# Reshaping an antibody Fv against ribosomal silencing factor RsfS

The binder covers a patch of RsfS, here from Verrucomicrobiota, where strands, loops and helices present aromatic and aliphatic side chains among charged ones.

Target sequence: MEPEELAKSCAQFASDKKAEGIVVLDMREISTFTDFFVICSGTSEPHLKAIAGEIESRLRVDHGVRPAAVDGFPASQWIVLDYMQVIVHVFHQERRDFYSLEDLWSDAPRLPLAL

Starting Fv: VH: EVQLVESGGGLVQPGGSLRLSCAASGFTIDRQLIHWVRQAPGKGLEWVAGILAKLSKKYYADSVKGRFTISADTSKNTAYLQMNSLRAEDTAVYYCARGSILPPEFLAYWGQGTLVTVSS VL: DIQMTQSPSSLSASVGDRVTITCRASQDSYGNLAWYQQKPGKAPKLLISWVSKLESGVPSRFSGSGSGTDFTLTISSLQPEDFATYYCQQEDIYVFTFGQGTKVEIK

Nothing here is measured: all structures and outcomes are predictions. H: and L: mark the binder's heavy and light chains, each numbered sequentially, and unprefixed residues belong to the target. Each variant is built on and compared with the incumbent, the best design so far.

## H:Arg31Val, H:Lys54Trp, H:Ile101Phe and L:Asn32Phe

Are these substitutions likely to make the binder stickier?

Result: No, likely far less sticky.

In the incumbent, H:Arg31 pairs with Asp107, H:Lys54 lies against Leu104, H:Ile101 touches Phe33 and L:Asn32 hydrogen-bonds to Tyr99. The variant cannot be placed reliably, so its contacts offer no explanation.

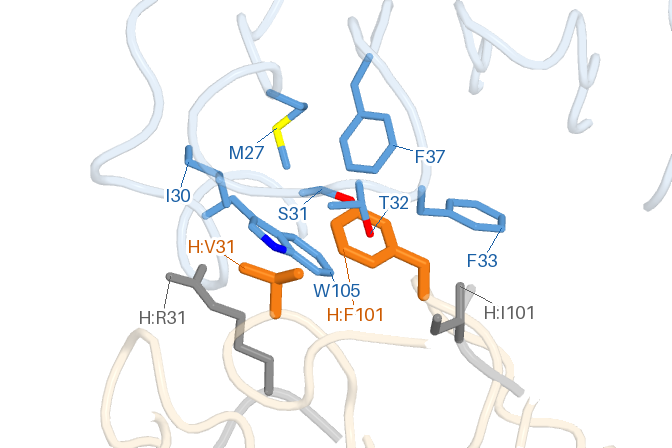
H:Ile101Phe and H:Arg31Val with Phe33, Phe37 and Trp105; old side chains are gray, new ones orange and target residues blue. Here and below, any dashes link polar atoms that lie close in one sampled model; the description keeps to bonds found in a majority of the models.

## L:Ile93Phe

Is complex formation favoured or disfavoured by L:Ile93Phe?

Result: Favoured, in the prediction.

This CDR-L3 residue keeps Arg95 and Phe98, gives up Tyr99 and reaches Glu94. A broad ring plausibly covers this helical surface better than isoleucine, even though hydrogen bonds to Tyr99 and Ser100 disappear. The variant becomes the incumbent.

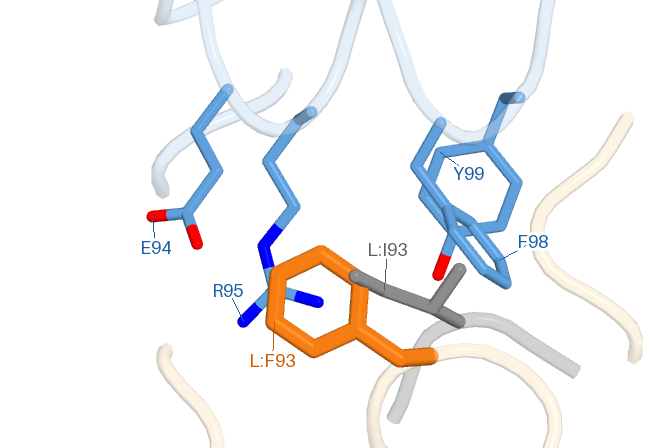
L:Ile93Phe with Glu94, Arg95, Phe98 and Tyr99.

## L:Tyr94Pro

Does L:Tyr94Pro reduce affinity?

Result: Yes, predicted affinity decreases.

Tyrosine rests against Phe98 and Tyr99, whereas proline finds no lasting partner. Neighbouring L:Phe93 also loses Glu94 and Arg95, suggesting that proline's constrained backbone disturbs the loop.

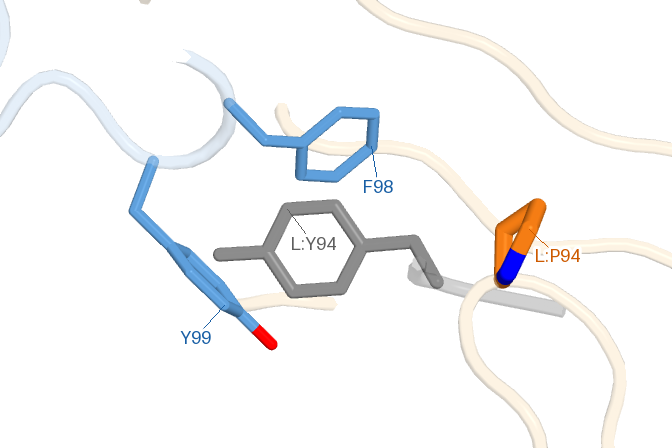
L:Tyr94Pro with Phe98 and Tyr99.

## L:Tyr30His and L:Phe93Trp

Can this pair be regarded as beneficial for engaging the target?

Result: No, it is predicted to be inconsequential.

In CDR-L1, histidine keeps Gln77 and exchanges a backbone hydrogen bond to Ser76 for a hydrogen bond to Glu45. Tryptophan covers the same three residues as phenylalanine, so its larger ring finds no new partner. Neither is kept.

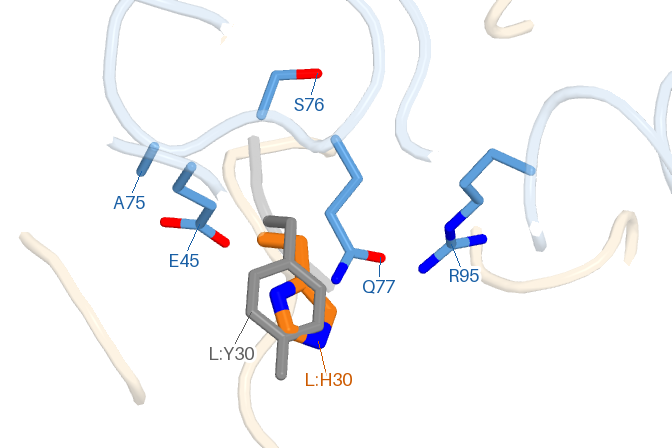
L:Tyr30His with Glu45, Ser76 and Gln77.

## H:Arg31Leu, H:Pro103Ile, L:Asp92Tyr and L:Phe93Tyr

Does this set help or hurt?

Result: It hurts predicted binding.

Leucine retains Trp105 but cannot reproduce arginine's salt bridge to Asp107 or hydrogen bond to the Leu104 backbone. L:Tyr92 forfeits the salt bridge to Arg95, L:Tyr93 holds only Phe98, and H:Ile103 trades Trp78 and Leu101 for Asp71 and Val80. The lost polar links may contribute, although H:Lys54 takes over Asp107.

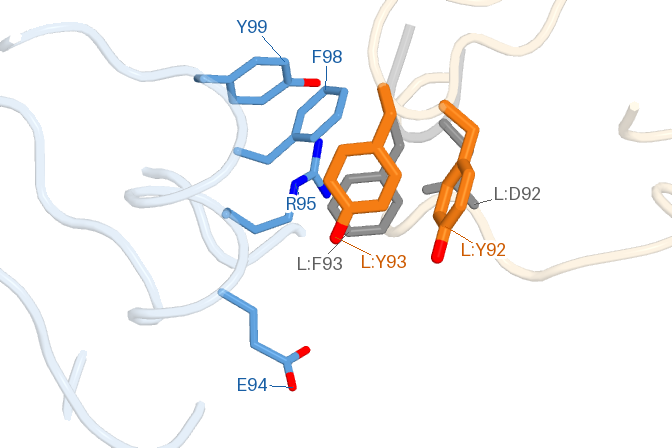
L:Phe93Tyr and L:Asp92Tyr with Glu94, Arg95, Phe98 and Tyr99.

## H:Leu52Phe, H:Leu55Phe, L:Ser29Leu and L:Asn32Gln

Does this variant bind more tightly than the incumbent?

Result: No, predicted binding is weaker.

Both new CDR-H2 rings still meet Leu104, but H:Arg31 and H:Lys54 lose hold of it, perhaps crowded out. L:Gln32 adds a hydrogen bond to Tyr99, while L:Leu29 makes no persistent contact.

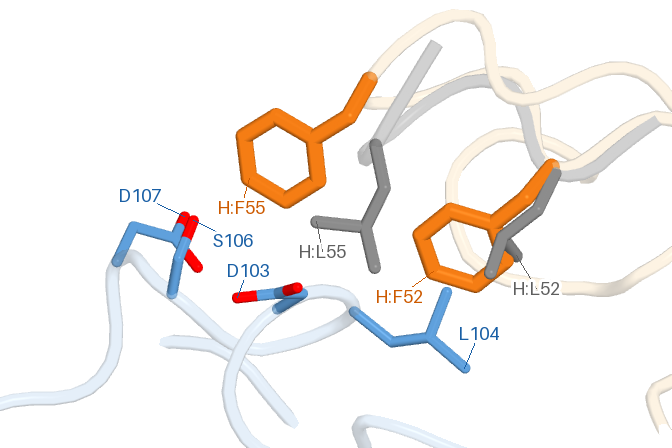
H:Leu55Phe and H:Leu52Phe with Asp103, Leu104 and Asp107, the old binder superimposed on the new pose.

## L:Tyr94His

Is L:Tyr94His likely to make the binder stickier?

Result: No, stickiness is likely unchanged.

Histidine lies against Phe98 and Tyr99 as tyrosine does, so the smaller ring apparently suffices. H:Pro104 loses Trp78 at no evident cost. The incumbent stays.

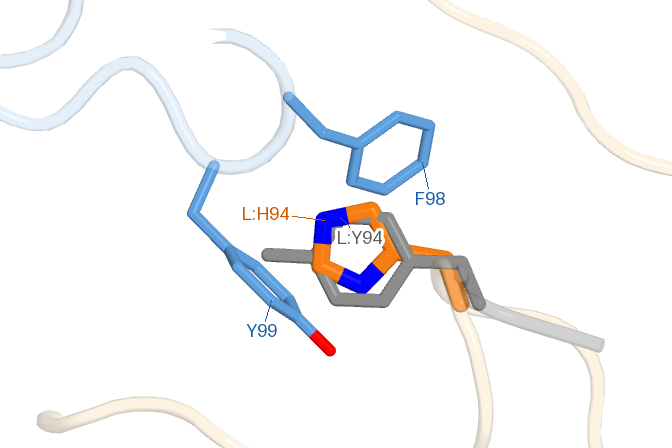
L:Tyr94His with Phe98 and Tyr99.

## H:Pro103Leu and L:Tyr30His

Does this pair favour or disfavour complex formation?

Result: Formation is predicted to be favoured.

L:His30 again hydrogen-bonds to Glu45. In CDR-H3, leucine meets Asp71 where proline touched Trp78 and Leu101, and L:Trp50 regains Ser76. Removing proline may let the loop settle differently, but neither substitution is tested alone. Both carry forward.

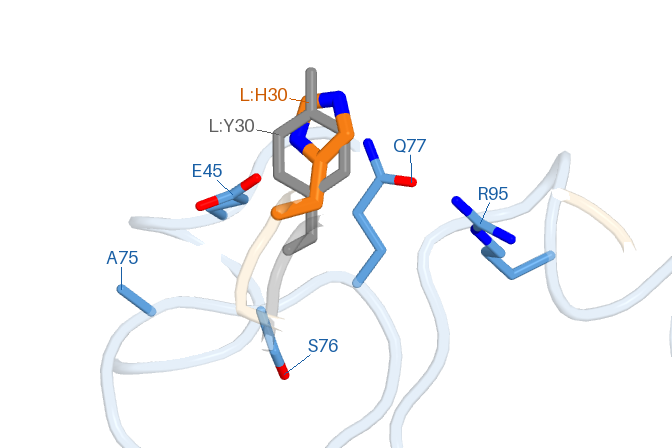
L:Tyr30His with Glu45, Ser76 and Gln77.

## H:Ile101Val, H:Glu105Pro, L:Asn32Phe and L:Tyr94Gly

Do these substitutions reduce affinity?

Result: No, predicted affinity increases.

Where asparagine only grazed Arg95, L:Phe32 nestles against Gln77, Trp78 and Arg95, an aromatic and cationic setting that should suit a ring. H:Val101 keeps Phe33, H:Pro105 remains marginal, and L:Gly94 surrenders most of tyrosine's contact. Elsewhere, H:Leu102 gains His89, H:Leu103 moves to Leu104 and the L:Asp92 salt bridge breaks.

The new ring is a tempting explanation, but it also appeared in the first variant and is never isolated. All four join the incumbent.

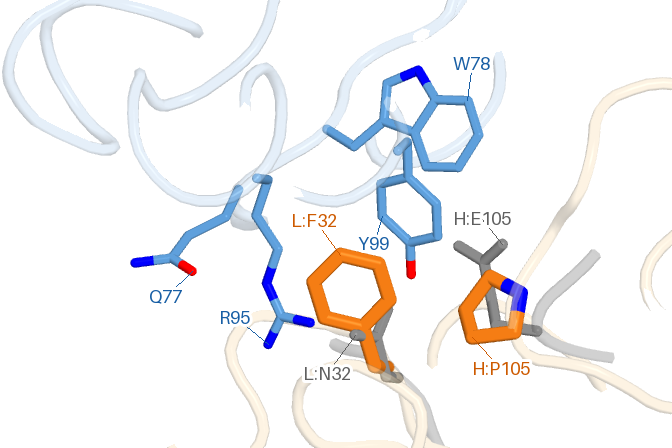
L:Asn32Phe and H:Glu105Pro with Gln77, Trp78, Arg95 and Tyr99.

## H:Arg31Trp, H:Leu102Ile, L:Phe32Tyr and L:Gly94Tyr

Can this set be regarded as beneficial?

Result: No, it is predicted to be strongly detrimental.

Tryptophan still covers Leu104 and Trp105 but lacks arginine's polar links. H:Ile102 keeps Phe37 and gains Phe33, yet loses Ile87 and His89. L:Tyr32 exchanges packing against Gln77 and Trp78 for a hydrogen bond to the Trp78 backbone. Together these losses seem to outweigh L:Tyr94's return to Phe98 and Tyr99.

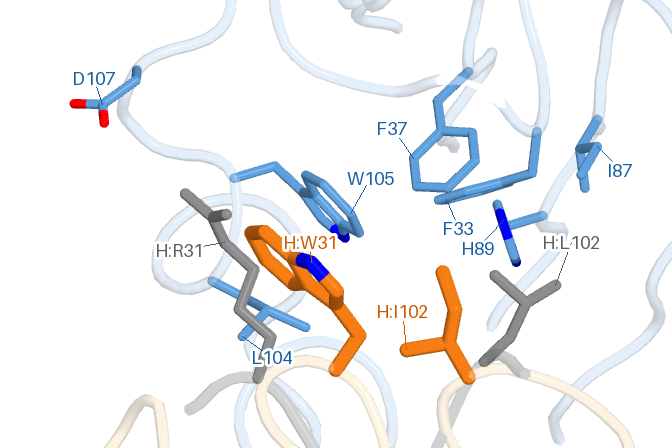
H:Leu102Ile and H:Arg31Trp with Phe37, Ile87, His89, Trp105 and Asp107.

## H:Leu55Arg, L:His30Gln, L:Trp50His and L:Phe93Tyr

Does this combination help or hurt?

Result: It hurts, according to the prediction.

H:Arg55 gains a salt bridge to Asp103, but nearby H:Lys57 loses its hydrogen bonds to Phe98 and Ser100. L:Gln30 swaps Glu45 for Arg95, and L:Tyr93 keeps its partners. In CDR-L2, tryptophan spanned Asp71, Gly72, Ser76 and Trp78; histidine hydrogen-bonds to the last two but packs against only Gly72. The new polar contacts may not repay the lost coverage.

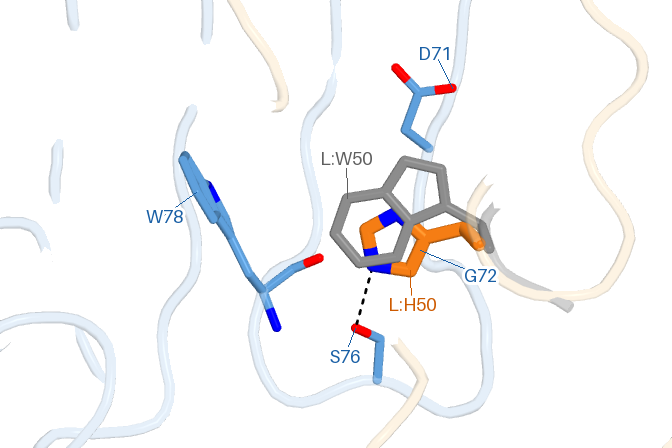
L:Trp50His with Asp71, Gly72, Ser76 and Trp78.

## H:Leu52Phe, L:Ser29Glu, L:Phe93Leu and L:Gly94Asp

Does this variant bind more tightly than the incumbent?

Result: No, modelled binding is weaker.

H:Phe52 extends to Phe98 and Tyr99, while H:Arg31 again loses packing against Leu104. L:Glu29 finds no stable partner, L:Leu93 keeps phenylalanine's neighbours and L:Asp94 touches Phe98. Two added carboxylates may suit this acid-rich target poorly, though the contacts identify no single cause.

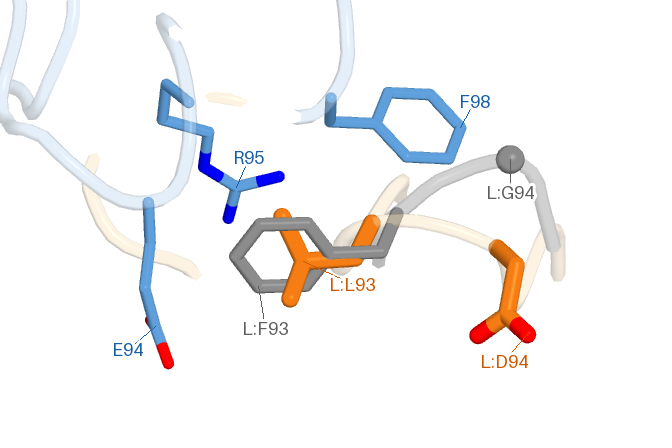
L:Phe93Leu and L:Gly94Asp with Glu94, Arg95 and Phe98.

## H:Ala53Pro and H:Leu102Ser

Is this pair likely to make the binder stickier?

Result: No, stickiness is likely about the same.

Position H:53 has no regular target contact either way. Serine abandons Phe37, Ile87 and His89, merely brushing Leu104 and Trp105, and H:Val101 loses Phe33. The contacts do not explain why shedding so much packing is tolerated. Neither substitution is kept.

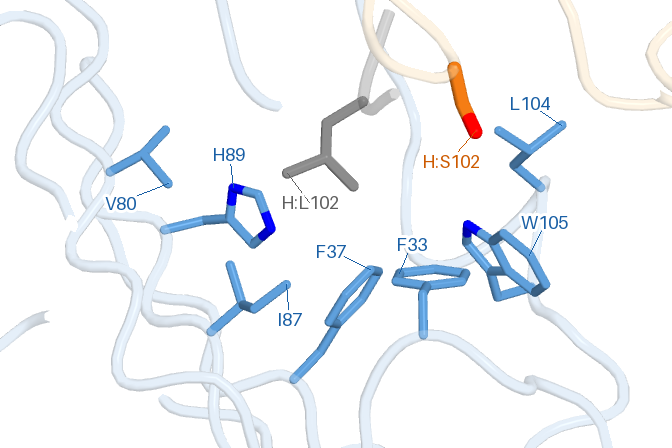
H:Leu102Ser with Phe37, Ile87, His89, Leu104 and Trp105.

## L:Phe93Tyr

Is complex formation favoured or disfavoured by L:Phe93Tyr?

Result: Neither; predicted formation is essentially unaffected.

The ring keeps Glu94, Arg95 and Phe98 and adds a hydrogen bond to Glu94, which may only replace bonds to water. This suggests that the earlier setbacks involving L:Tyr93 arose from its companion substitutions. Phenylalanine stays.

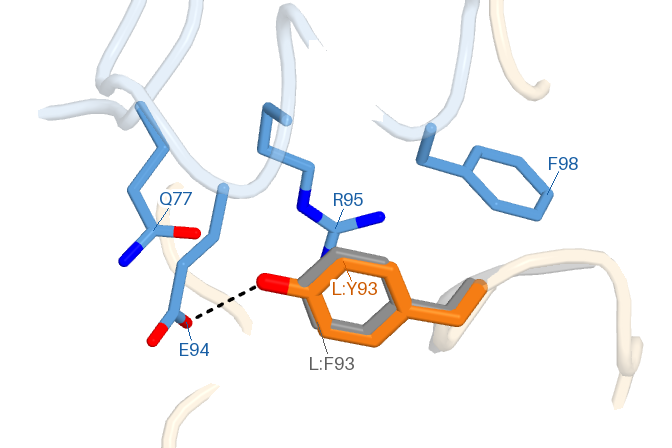
L:Phe93Tyr with Glu94, Arg95 and Phe98.

## The final design

The best design carries H:Ile101Val, H:Pro103Leu, H:Glu105Pro, L:Tyr30His, L:Asn32Phe, L:Ile93Phe and L:Tyr94Gly. It is predicted to bind far better than the starting Fv, with a confidently modelled interface.

Final Fv: VH: EVQLVESGGGLVQPGGSLRLSCAASGFTIDRQLIHWVRQAPGKGLEWVAGILAKLSKKYYADSVKGRFTISADTSKNTAYLQMNSLRAEDTAVYYCARGSVLLPPFLAYWGQGTLVTVSS VL: DIQMTQSPSSLSASVGDRVTITCRASQDSHGFLAWYQQKPGKAPKLLISWVSKLESGVPSRFSGSGSGTDFTLTISSLQPEDFATYYCQQEDFGVFTFGQGTKVEIK

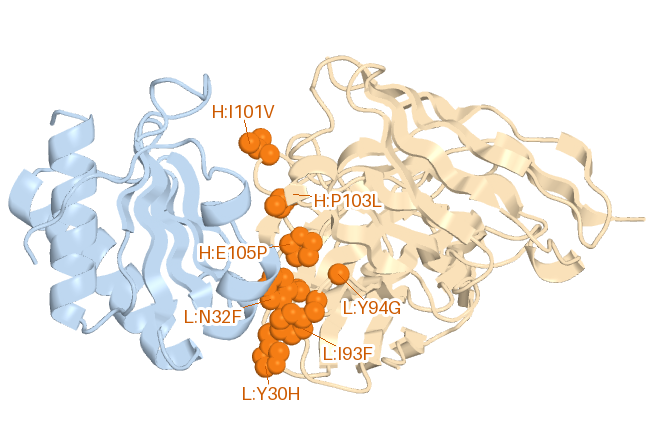
The final complex, with the target pale blue, the binder pale orange and side chains that differ from the start as orange spheres.

## What RsfS wants from a binder

The predictions favour an aromatic ring at L:93 against Glu94, Arg95 and Phe98, the only gain traced to a single substitution. Phenylalanine is enough.

With less certainty, they favour phenylalanine at L:32 and tryptophan at L:50 around Trp78, and histidine at L:30 facing Glu45. On the heavy chain, they favour leucines at H:52, H:55 and H:103 around Leu104, and arginine at H:31, which combines packing with a salt bridge to Asp107. Every variant replacing that arginine fares worse, though always alongside other changes. H:Lys57, L:Lys53 and L:Glu91 supply further polar links, while H:Leu102's packing appears less essential than it looks.

The clearest thing to avoid is proline at L:94, although that position needs no ring in the final design. Combinations that enlarge the CDR-H2 leucines or shrink L:Trp50 also fare poorly, and an extra hydrogen bond alone is no guarantee of better predicted binding.